# Designing a nanobody against a CYTH domain-containing protein

The target, a CYTH domain-containing protein: MTELSSDTAQQTLLQLYCREQTDQPLISRANLDIELYDSEAFLAWRETKRDFVIRDIESRVWVKSCPAGYITEVHFKADGTLTEYRLFDRFKTVGRWQLKDGLLHAEITKGDNRYEFAVVARADLNIHSAVEYKNGELHSYLKLVQAER

The starting nanobody, numbered sequentially like the target: QVQLQESGGGLVQAGGSLRLSCAASGRTDSINIMGWFRKAPGKEREFVAAIFWADNQIYYADSVKGRFAFSRDNAKNTVYLQMNSLKPEDTAVYYCVAILLGATSLGRLKLYPYWGQGTQVTVSS

This is the structural model for those sequences.
């Protein structure tokens, strides 16, 4: 898992902010207005989010969904690996994860494709969102839910 | 543990509309997602639409976006799929699914899909 810079975390937050405030498609990193990071509106939106801690992530079952309709069951393991099962046919994929700057970062290899995403937690509800890249290109806005207990 | 009852399927001409409903009963307190999948002969099961229970966020497959509308009853145990501008390629058995949390024999938690019996939708050209 490649270590991410602080600029990457800022860009992820801004991408989610813009997507969630307007319901417009995700904005690429190159088109972000980085000055929004200090705006009152962004700071208010940021207060609806929280940092993940390790115990949020490990030893729980997660559901991941994207607008293309793939629903997967994800297990983040203590050794920094993950397994993912496509919910209805149990097709298995594997990957790695790390917690950095309060965000859950994951990388999954599926055939010739490499998917990377960074998850931001909501403070008040158990449904979280992510920006996903496929082979380095902006790909999907994701939703993730942690199974309770 | 959860029973799902679909209704609303049938035969319709291309360009027409149908409304599917799915009522959940039993242990509904652990539902995380409800949704619709479809299966056409010779094809794998295909996602159609779903709702995340926690925030009522609705997702659609690209093939139906703008034509199908998913909704949830205020009673929160029933979901609907309004299908407009139907095409012959929408012909399939439509299955309601509820995805619940359950425990394995070792006490670990896992997500389980529960399926309805399916309802046939046939779109003639």
């Amino acid at each position: 898992m490649t270590e991410l810079s602080s600029d990457t975390a800022q860009q992820t937050l801004l991408q989610l902010y813009c997507r969630e405030q307007t319901d417009q498609p995700l904005i690429s990193r190159a088109n972000l207005d980085i000055e929004l990071y200090d705006s009152e509106a962004f700071l208010a939106w940021r207060e609806t989010k929280r940092d993940f801690v390790i115990r949020d992530i490990e030893s729980r079952v997660w559901v991941k969904s994207c607008p293309a309709g793939y629903i997967t069951e994800v297990h983040f393991k203590a050794d920094g690996t993950l397994t993912e099962y496509r919910l209805f046919d149990r097709f298995k994929t594997v990957g790695r994860w790390q917690l950095k700057d309060g965000l859950l970062h994951a990388e999954i290899t599926k055939g010739d494709n490499r998917y990377e995403f960074a998850v931001v937690a909501r403070a008040d509800l158990n449904i979280h969102s992510a920006v996903e890249y496929k082979n380095g290109e902006l790909h999907s806005y994701l939703k993730l839910v942690q199974a309770e207990r | 543990q959860v029973q799902l009852q679909e209704s609303g399927g049938g035969l319709v001409q291309a360009g027409g509309s149908l409304r599917l409903s799915c009522a959940a009963s039993g242990r509904t307190d652990s539902i995380n997602i409800m949704g619709w999948f479809r299966k056409a002969p010779g094809k794998e099961r295909e996602f159609v639409a779903a709702i995340f229970w926690a925030d009522n966020q609705i997702y659609y497959a690209d093939s139906v976006k703008g034509r199908f509308a998913f909704s949830r009853d205020n009673a929160k145990n029933t979901v609907y799929l309004q299908m407009n501008s139907l095409k012959p390629e929408d012909t399939a058995v439509y299955y309601c699914v509820a995805i619940l949390l359950g425990a394995t024999s070792l006490g670990r938690l896992k997500l389980y899909p529960y399926w309805g019996q399916g309802t046939q939708v046939t779109v003639s050209s």

All structures and outcomes here come from computation, not experiment.

## Trial 1

Is mutating the binder's aspartate 55 to arginine (CDR2) and leucine 109 to isoleucine (CDR3) an upgrade or a downgrade? A predicted downgrade. Neither design can be placed reliably on the target, so contacts offer no explanation. The starting design remains the running best.

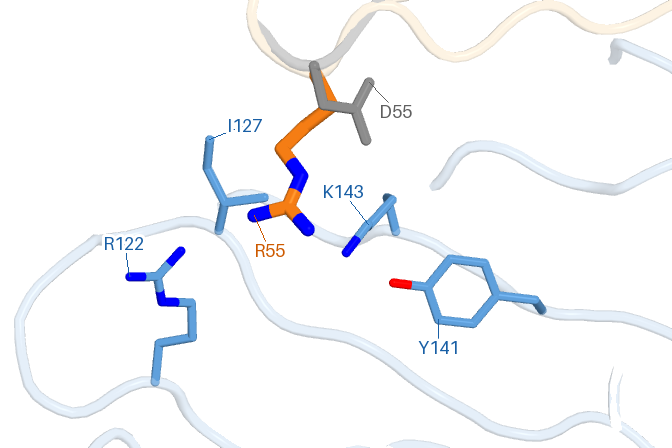
Aspartate 55 to arginine, with the old binder laid onto the new pose, the old side chain gray, the new one orange and target Arg122, Ile127, Tyr141 and Lys143 blue. Dashes in these pictures mark polar contacts in a single prediction; the text follows the consensus of the predictions, so the two can differ.

## Trial 2

Does mutating tyrosine 59 to asparagine (CDR2) and leucine 109 to phenylalanine weaken the interaction? No, it is predicted to tighten greatly. A credible pose emerges, with Asn59 hydrogen bonding to target Ser65 and Lys143, and Phe109 resting against target Arg149. Either mutation could be responsible, and both enter the running best.

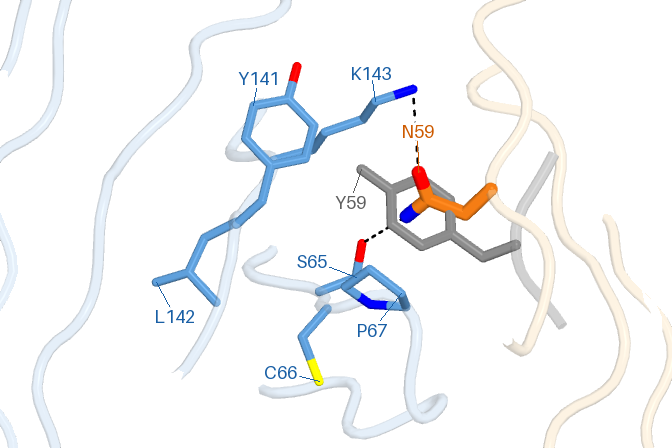
Tyrosine 59 to asparagine, with target Ser65, Tyr141 and Lys143.

## Trial 3

Would asparagine 32 to phenylalanine (CDR1) and proline 113 to isoleucine (CDR3) strengthen the binder's grip? No, the predicted grip is much weaker. Asn32 touches target Ala147 and Glu148 and hydrogen bonds to the Glu148 backbone. Phenylalanine cannot make that side-chain bond and lies against target Val63 and Val145 instead. Ile113 adds target Leu87 to proline's Phe88 contact, but the pose shifts and binder Leu101 loses target Val61 and Glu148. Both mutations are dropped.

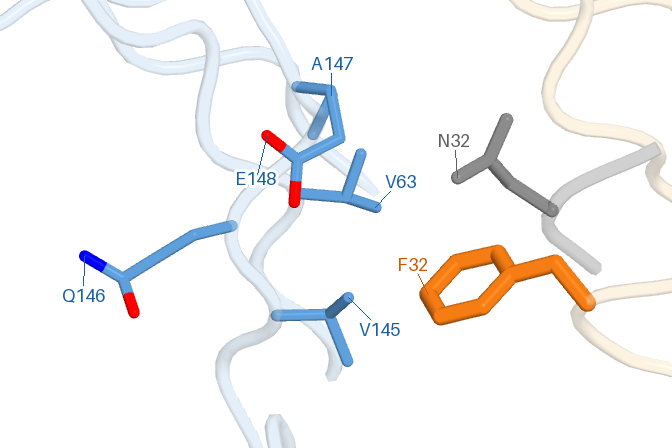
Asparagine 32 to phenylalanine, with target Val63, Val145, Ala147 and Glu148.

## Trial 4

Would glutamine 57 to serine (CDR2) and leucine 111 to valine (CDR3) be a step backward? No, a predicted step forward. Ser57 only grazes target Ile127 and Lys143, giving up glutamine's hydrogen bond to the lysine. Val111 keeps target Val61, Val63 and Glu73 but loses Leu87 and a backbone hydrogen bond to Glu73.

The smaller side chains may let the binder settle better: the pose shifts, bringing binder Phe47, Ala54 and Leu101 against target Ile71, Ile127 and Val63, respectively. Both mutations are kept.

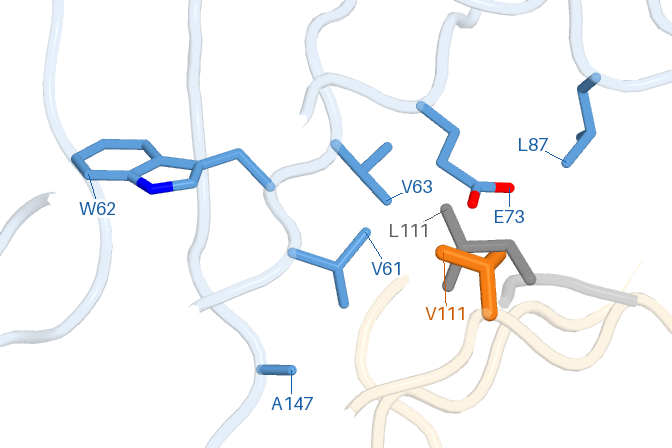
Leucine 111 to valine, with target Val61, Val63, Glu73 and Leu87.

## Trial 5

Is binding preserved, improved or reduced by aspartate 55 to glycine with leucine 101 to isoleucine (CDR3)? Reduced, the prediction says. Asp55 forms a salt bridge with target Arg122 and leans on Ile127, whereas glycine merely brushes target Leu125. Ile101 keeps leucine's contacts with target Val63 and Ala147. The lost charge is the likelier cause, though the pairing leaves that open. Neither is kept.

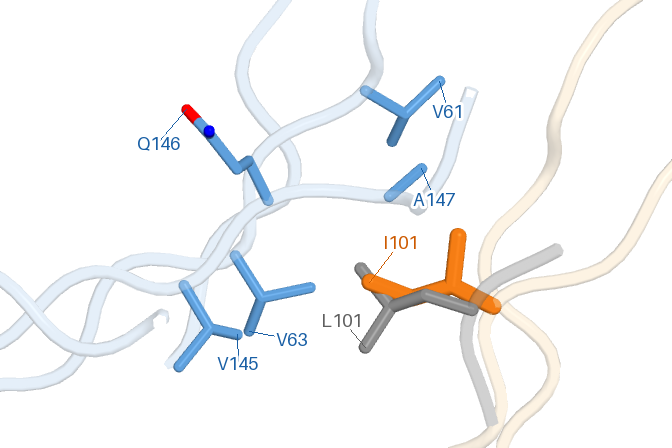
Leucine 101 to isoleucine, with target Val61, Val63, Val145 and Ala147.

## Trial 6

Is aspartate 55 to serine, alone, an upgrade or a downgrade? A large predicted downgrade. Serine still touches target Ile127 but cannot form the salt bridge with Arg122, and neighboring binder Ala54 loses Ile127. This suggests the position needs its negative charge, although the contacts do not explain why serine fares worse than the glycine pair. Asp55 stays.

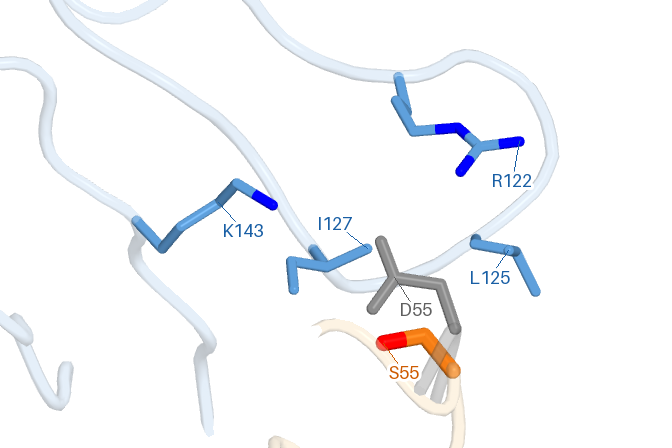
Aspartate 55 to serine, with target Arg122, Ile127 and Lys143.

## Trial 7

Does mutating asparagine 59 back to tyrosine weaken the interaction? No, the modelled interaction tightens. Asparagine offers a hydrogen bond to target Ser65. Tyrosine lays its ring against Ser65 and Lys143 and hydrogen bonds to the target backbone at Tyr141 and Lys143. A broad ring with a polar tip seems to suit these strands, which also hints that Phe109 drove the gain in trial 2. Tyr59 joins the running best.

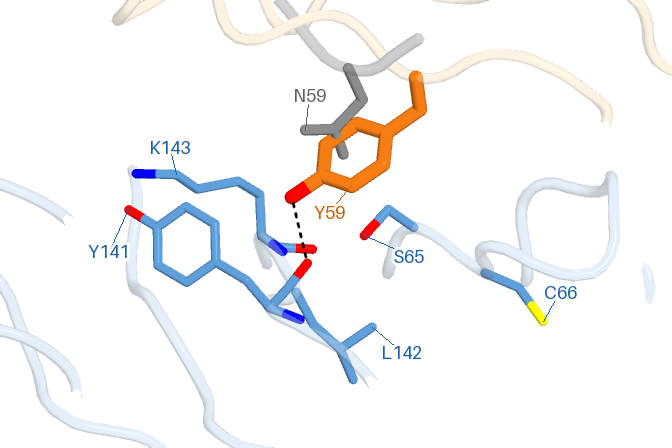
Asparagine 59 to tyrosine, with target Ser65, Tyr141 and Lys143.

## Trial 8

Would three CDR3 mutations, glycine 102 to tyrosine, alanine 103 to arginine and proline 113 to leucine, strengthen the grip? No, the computed grip weakens sharply. Gly102 and Ala103 skim target Ala147 and Glu148. Their bulky replacements gain little: Tyr102 finds no lasting partner, and Arg103 grazes the similarly charged target Arg149. Leu113 adds target Leu87 to the Phe88 contact. Replacing a glycine and a proline may disturb the loop's shape. All three are discarded.

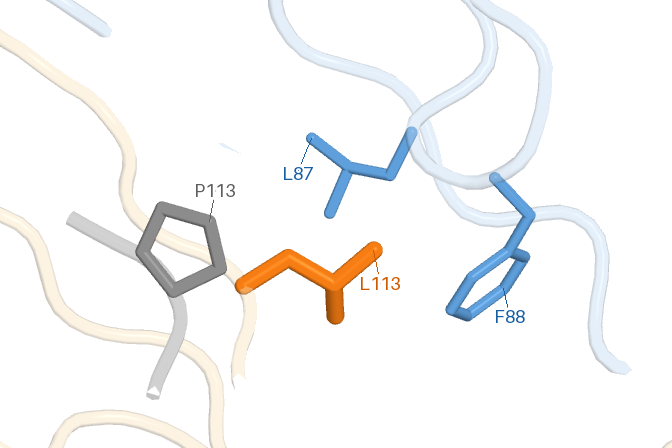
Proline 113 to leucine, with target Leu87 and Phe88.

## Trial 9

Would asparagine 32 to tyrosine, tyrosine 59 to methionine and valine 111 to isoleucine be a step backward? Yes, predicted binding worsens greatly. Tyr32 keeps target Val145 and adds Ala147 and a hydrogen bond to the Gln146 backbone. Ile111 trades target Leu87 for Val63. Met59 covers target Ser65, Pro67, Tyr141 and Lys143 but lacks tyrosine's hydrogen bonds to the backbone. That loss may contribute, as may the broken salt bridge between binder Asp55 and target Lys143, though Asp55 gains Arg122. None is kept.

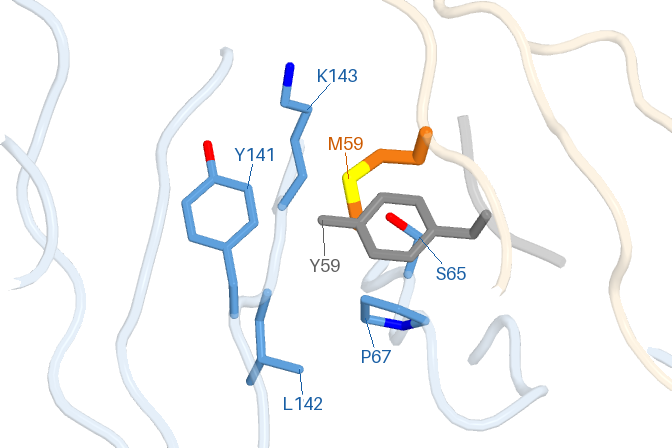
Tyrosine 59 to methionine, with target Ser65, Pro67, Tyr141 and Lys143.

## Trial 10

Is binding preserved, improved or reduced by leucine 101 to phenylalanine? Greatly reduced in the prediction. Leu101 covers a largely nonpolar target patch of Val61, Trp62, Val63, Val145, Gln146 and Ala147. Phenylalanine reaches all but Trp62, while binder Ser57, Phe109 and Pro113 lose target Lys143, Arg60 and Phe88, respectively. With these neighbors, the larger ring may unsettle the fit. The running best keeps leucine.

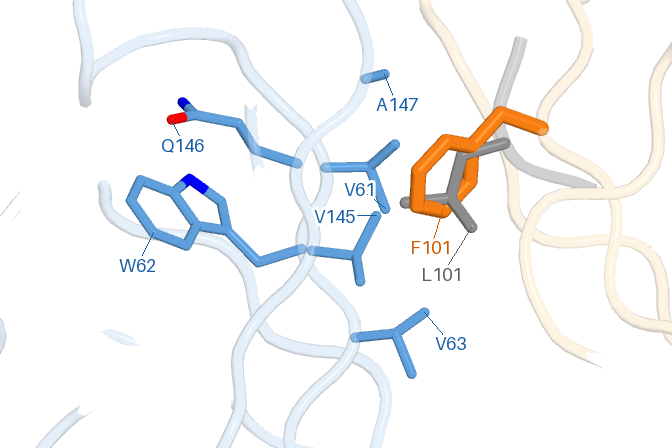
Leucine 101 to phenylalanine, with target Val61, Trp62, Val63, Val145 and Ala147.

## Trial 11

Is asparagine 32 to valine an upgrade or a downgrade? A computed downgrade. Both side chains touch target Val145, so the nonpolar replacement finds no new partner. Binder Ile33 loses target Val63 and binder Phe47 loses Ile71, but polar contacts appear elsewhere, leaving no clear explanation. The mutation is set aside.

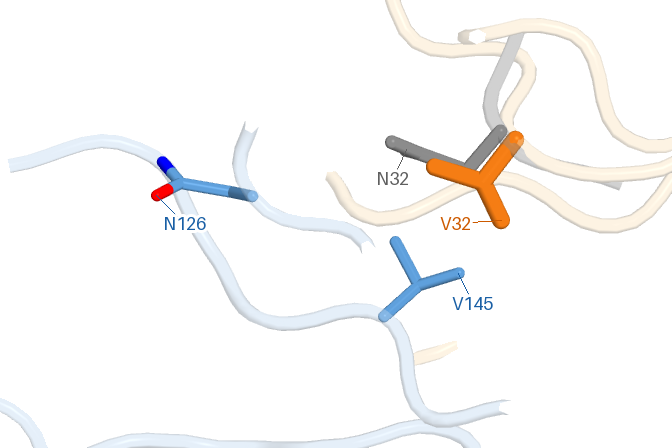
Asparagine 32 to valine, with target Asn126 and Val145.

## Trial 12

Does phenylalanine 52 to alanine (CDR2), with leucine 101 to histidine, weaken the interaction? Yes, the predicted weakening is severe, and the binder no longer has a dependable pose. Phe52 spans target Ser65, Ile127, Lys143 and Val145, a reach alanine lacks. Histidine brings polarity to the position that covered the target's valine-rich patch. Either could undo the interface, and neither is carried forward.

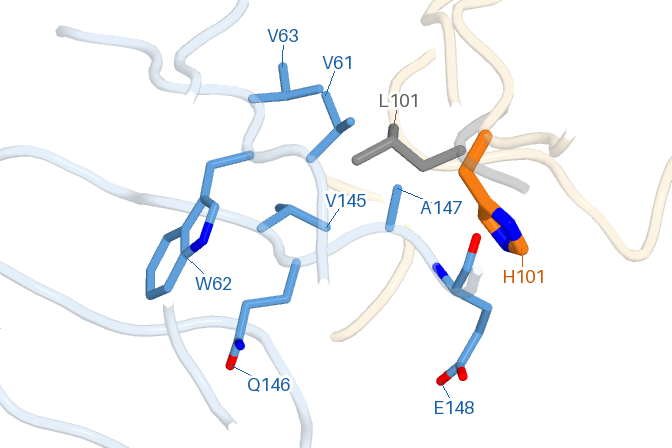
Leucine 101 to histidine, with target Val61, Val63, Val145 and Ala147.

## Trial 13

Would tyrosine 59 to arginine, with leucine 101 to isoleucine, strengthen the grip? No, the modelled grip is far weaker. Arg59 hydrogen bonds to the target backbone at Ser65 and Tyr141, but puts a positive charge near target Arg19 and against Lys143. Ile101 keeps target Val63, Val145 and Ala147 while losing Val61, Trp62 and Gln146. Repulsion and thinner coverage could both matter. The running best is unchanged.

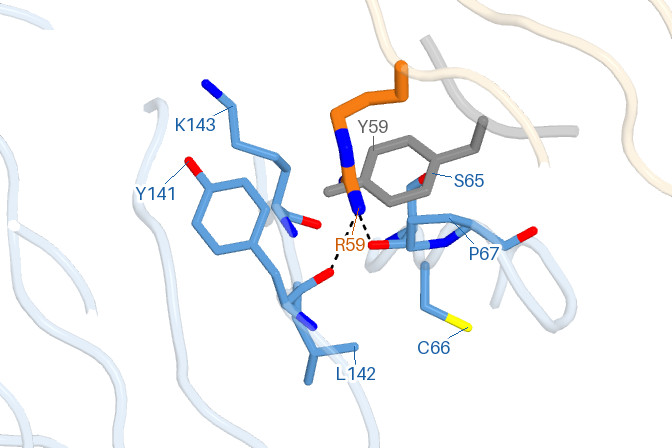
Tyrosine 59 to arginine, with target Ser65, Pro67, Tyr141 and Lys143.

## Trial 14

Would leucine 100 to alanine (CDR3) be a step backward? No, the prediction is more like standing still. Neither side chain makes lasting contact with the target, which probably explains why trimming it matters so little. The running best retains Leu100.

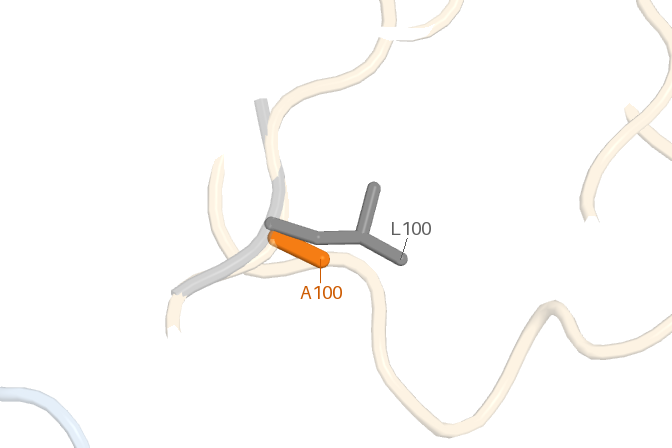
Leucine 100 to alanine, with no target residue close enough to draw.

## Trial 15

Is binding preserved, improved or reduced by asparagine 32 to valine, phenylalanine 52 to histidine and leucine 101 to phenylalanine together? It is predicted to improve. His52 keeps target Ile127 and Lys143, releases Val145 and hydrogen bonds to Ser65. Val32 now touches target Val63 as well as Val145, and Phe101 covers leucine's whole patch, including Trp62.

Val32 and Phe101 each fared worse alone, so context matters. The smaller histidine may make room for them around target Val145, but no trial isolates it. All three are kept.

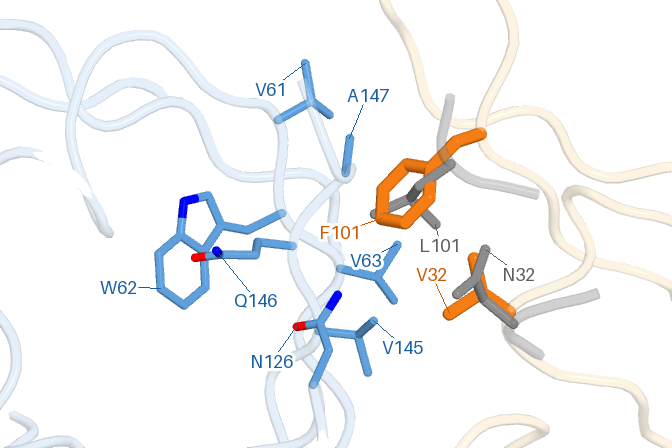
Leucine 101 to phenylalanine and asparagine 32 to valine, with target Val61, Trp62, Val63 and Val145.

## Trial 16

Is histidine 52 to proline, with alanine 54 to glycine and phenylalanine 109 to leucine, an upgrade or a downgrade? A steep predicted downgrade. Pro52 loses the hydrogen bond to target Ser65 and the Ile127 contact, and scarcely reaches Lys143. Gly54 loosens alanine's contact with Ile127, while Leu109 touches target Val61 as phenylalanine does. The contacts point toward CDR2, without singling out a mutation. All are dropped.

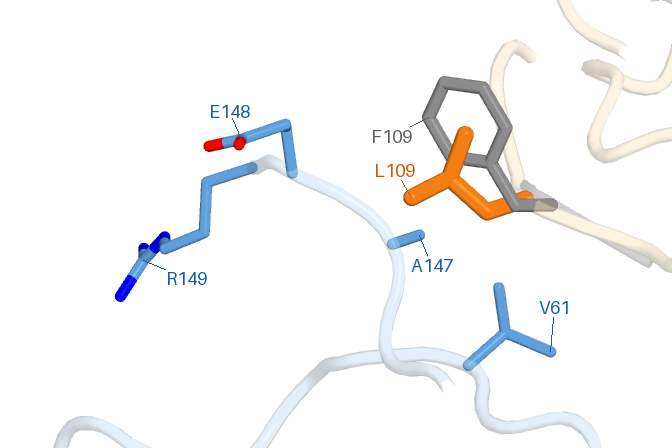
Phenylalanine 109 to leucine, with target Val61, Ala147, Glu148 and Arg149.

## What the target wants

The best design overall comes from trial 15 and is predicted to bind far better than the start, with a confidently modelled interface. Its mutations leave Val32, His52, Ser57, Phe101, Phe109 and Val111.

Its sequence: QVQLQESGGGLVQAGGSLRLSCAASGRTDSIVIMGWFRKAPGKEREFVAAIHWADNSIYYADSVKGRFAFSRDNAKNTVYLQMNSLKPEDTAVYYCVAILFGATSLGRFKVYPYWGQGTQVTVSS

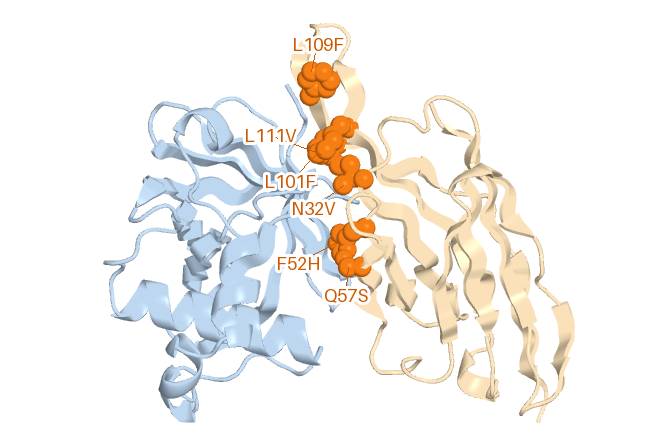
The final complex, with the target pale blue, the binder pale orange and side chains that differ from the start as orange spheres.

In CDR2, the predictions favor polar partners for the target. Binder Asp55 pairs its negative charge with target Arg122 and Lys143. Binder Tyr59 combines ring contact with hydrogen bonding to the target backbone, and a ring at binder position 52 covers target Ile127 and Lys143.

Around target Val61, Val63 and Val145, they favor nonpolar side chains fitted to one another: leucine at binder position 101, or phenylalanine when accompanied by Val32 and His52. Binder Phe109 and the compact Val111, each gained in a pair, also meet this patch. Binder Phe37, Val97, Pro113 and Trp115 gather around target Phe88, while position 100 appears to contribute little.

The predictions argue against removing the binder's negative charge at 55. More tentatively, since these came in combinations, they disfavor arginine or methionine at 59, alanine or proline at 52, histidine or isoleucine at 101, large rings at 32, added bulk at 102 and 103, and replacing Pro113.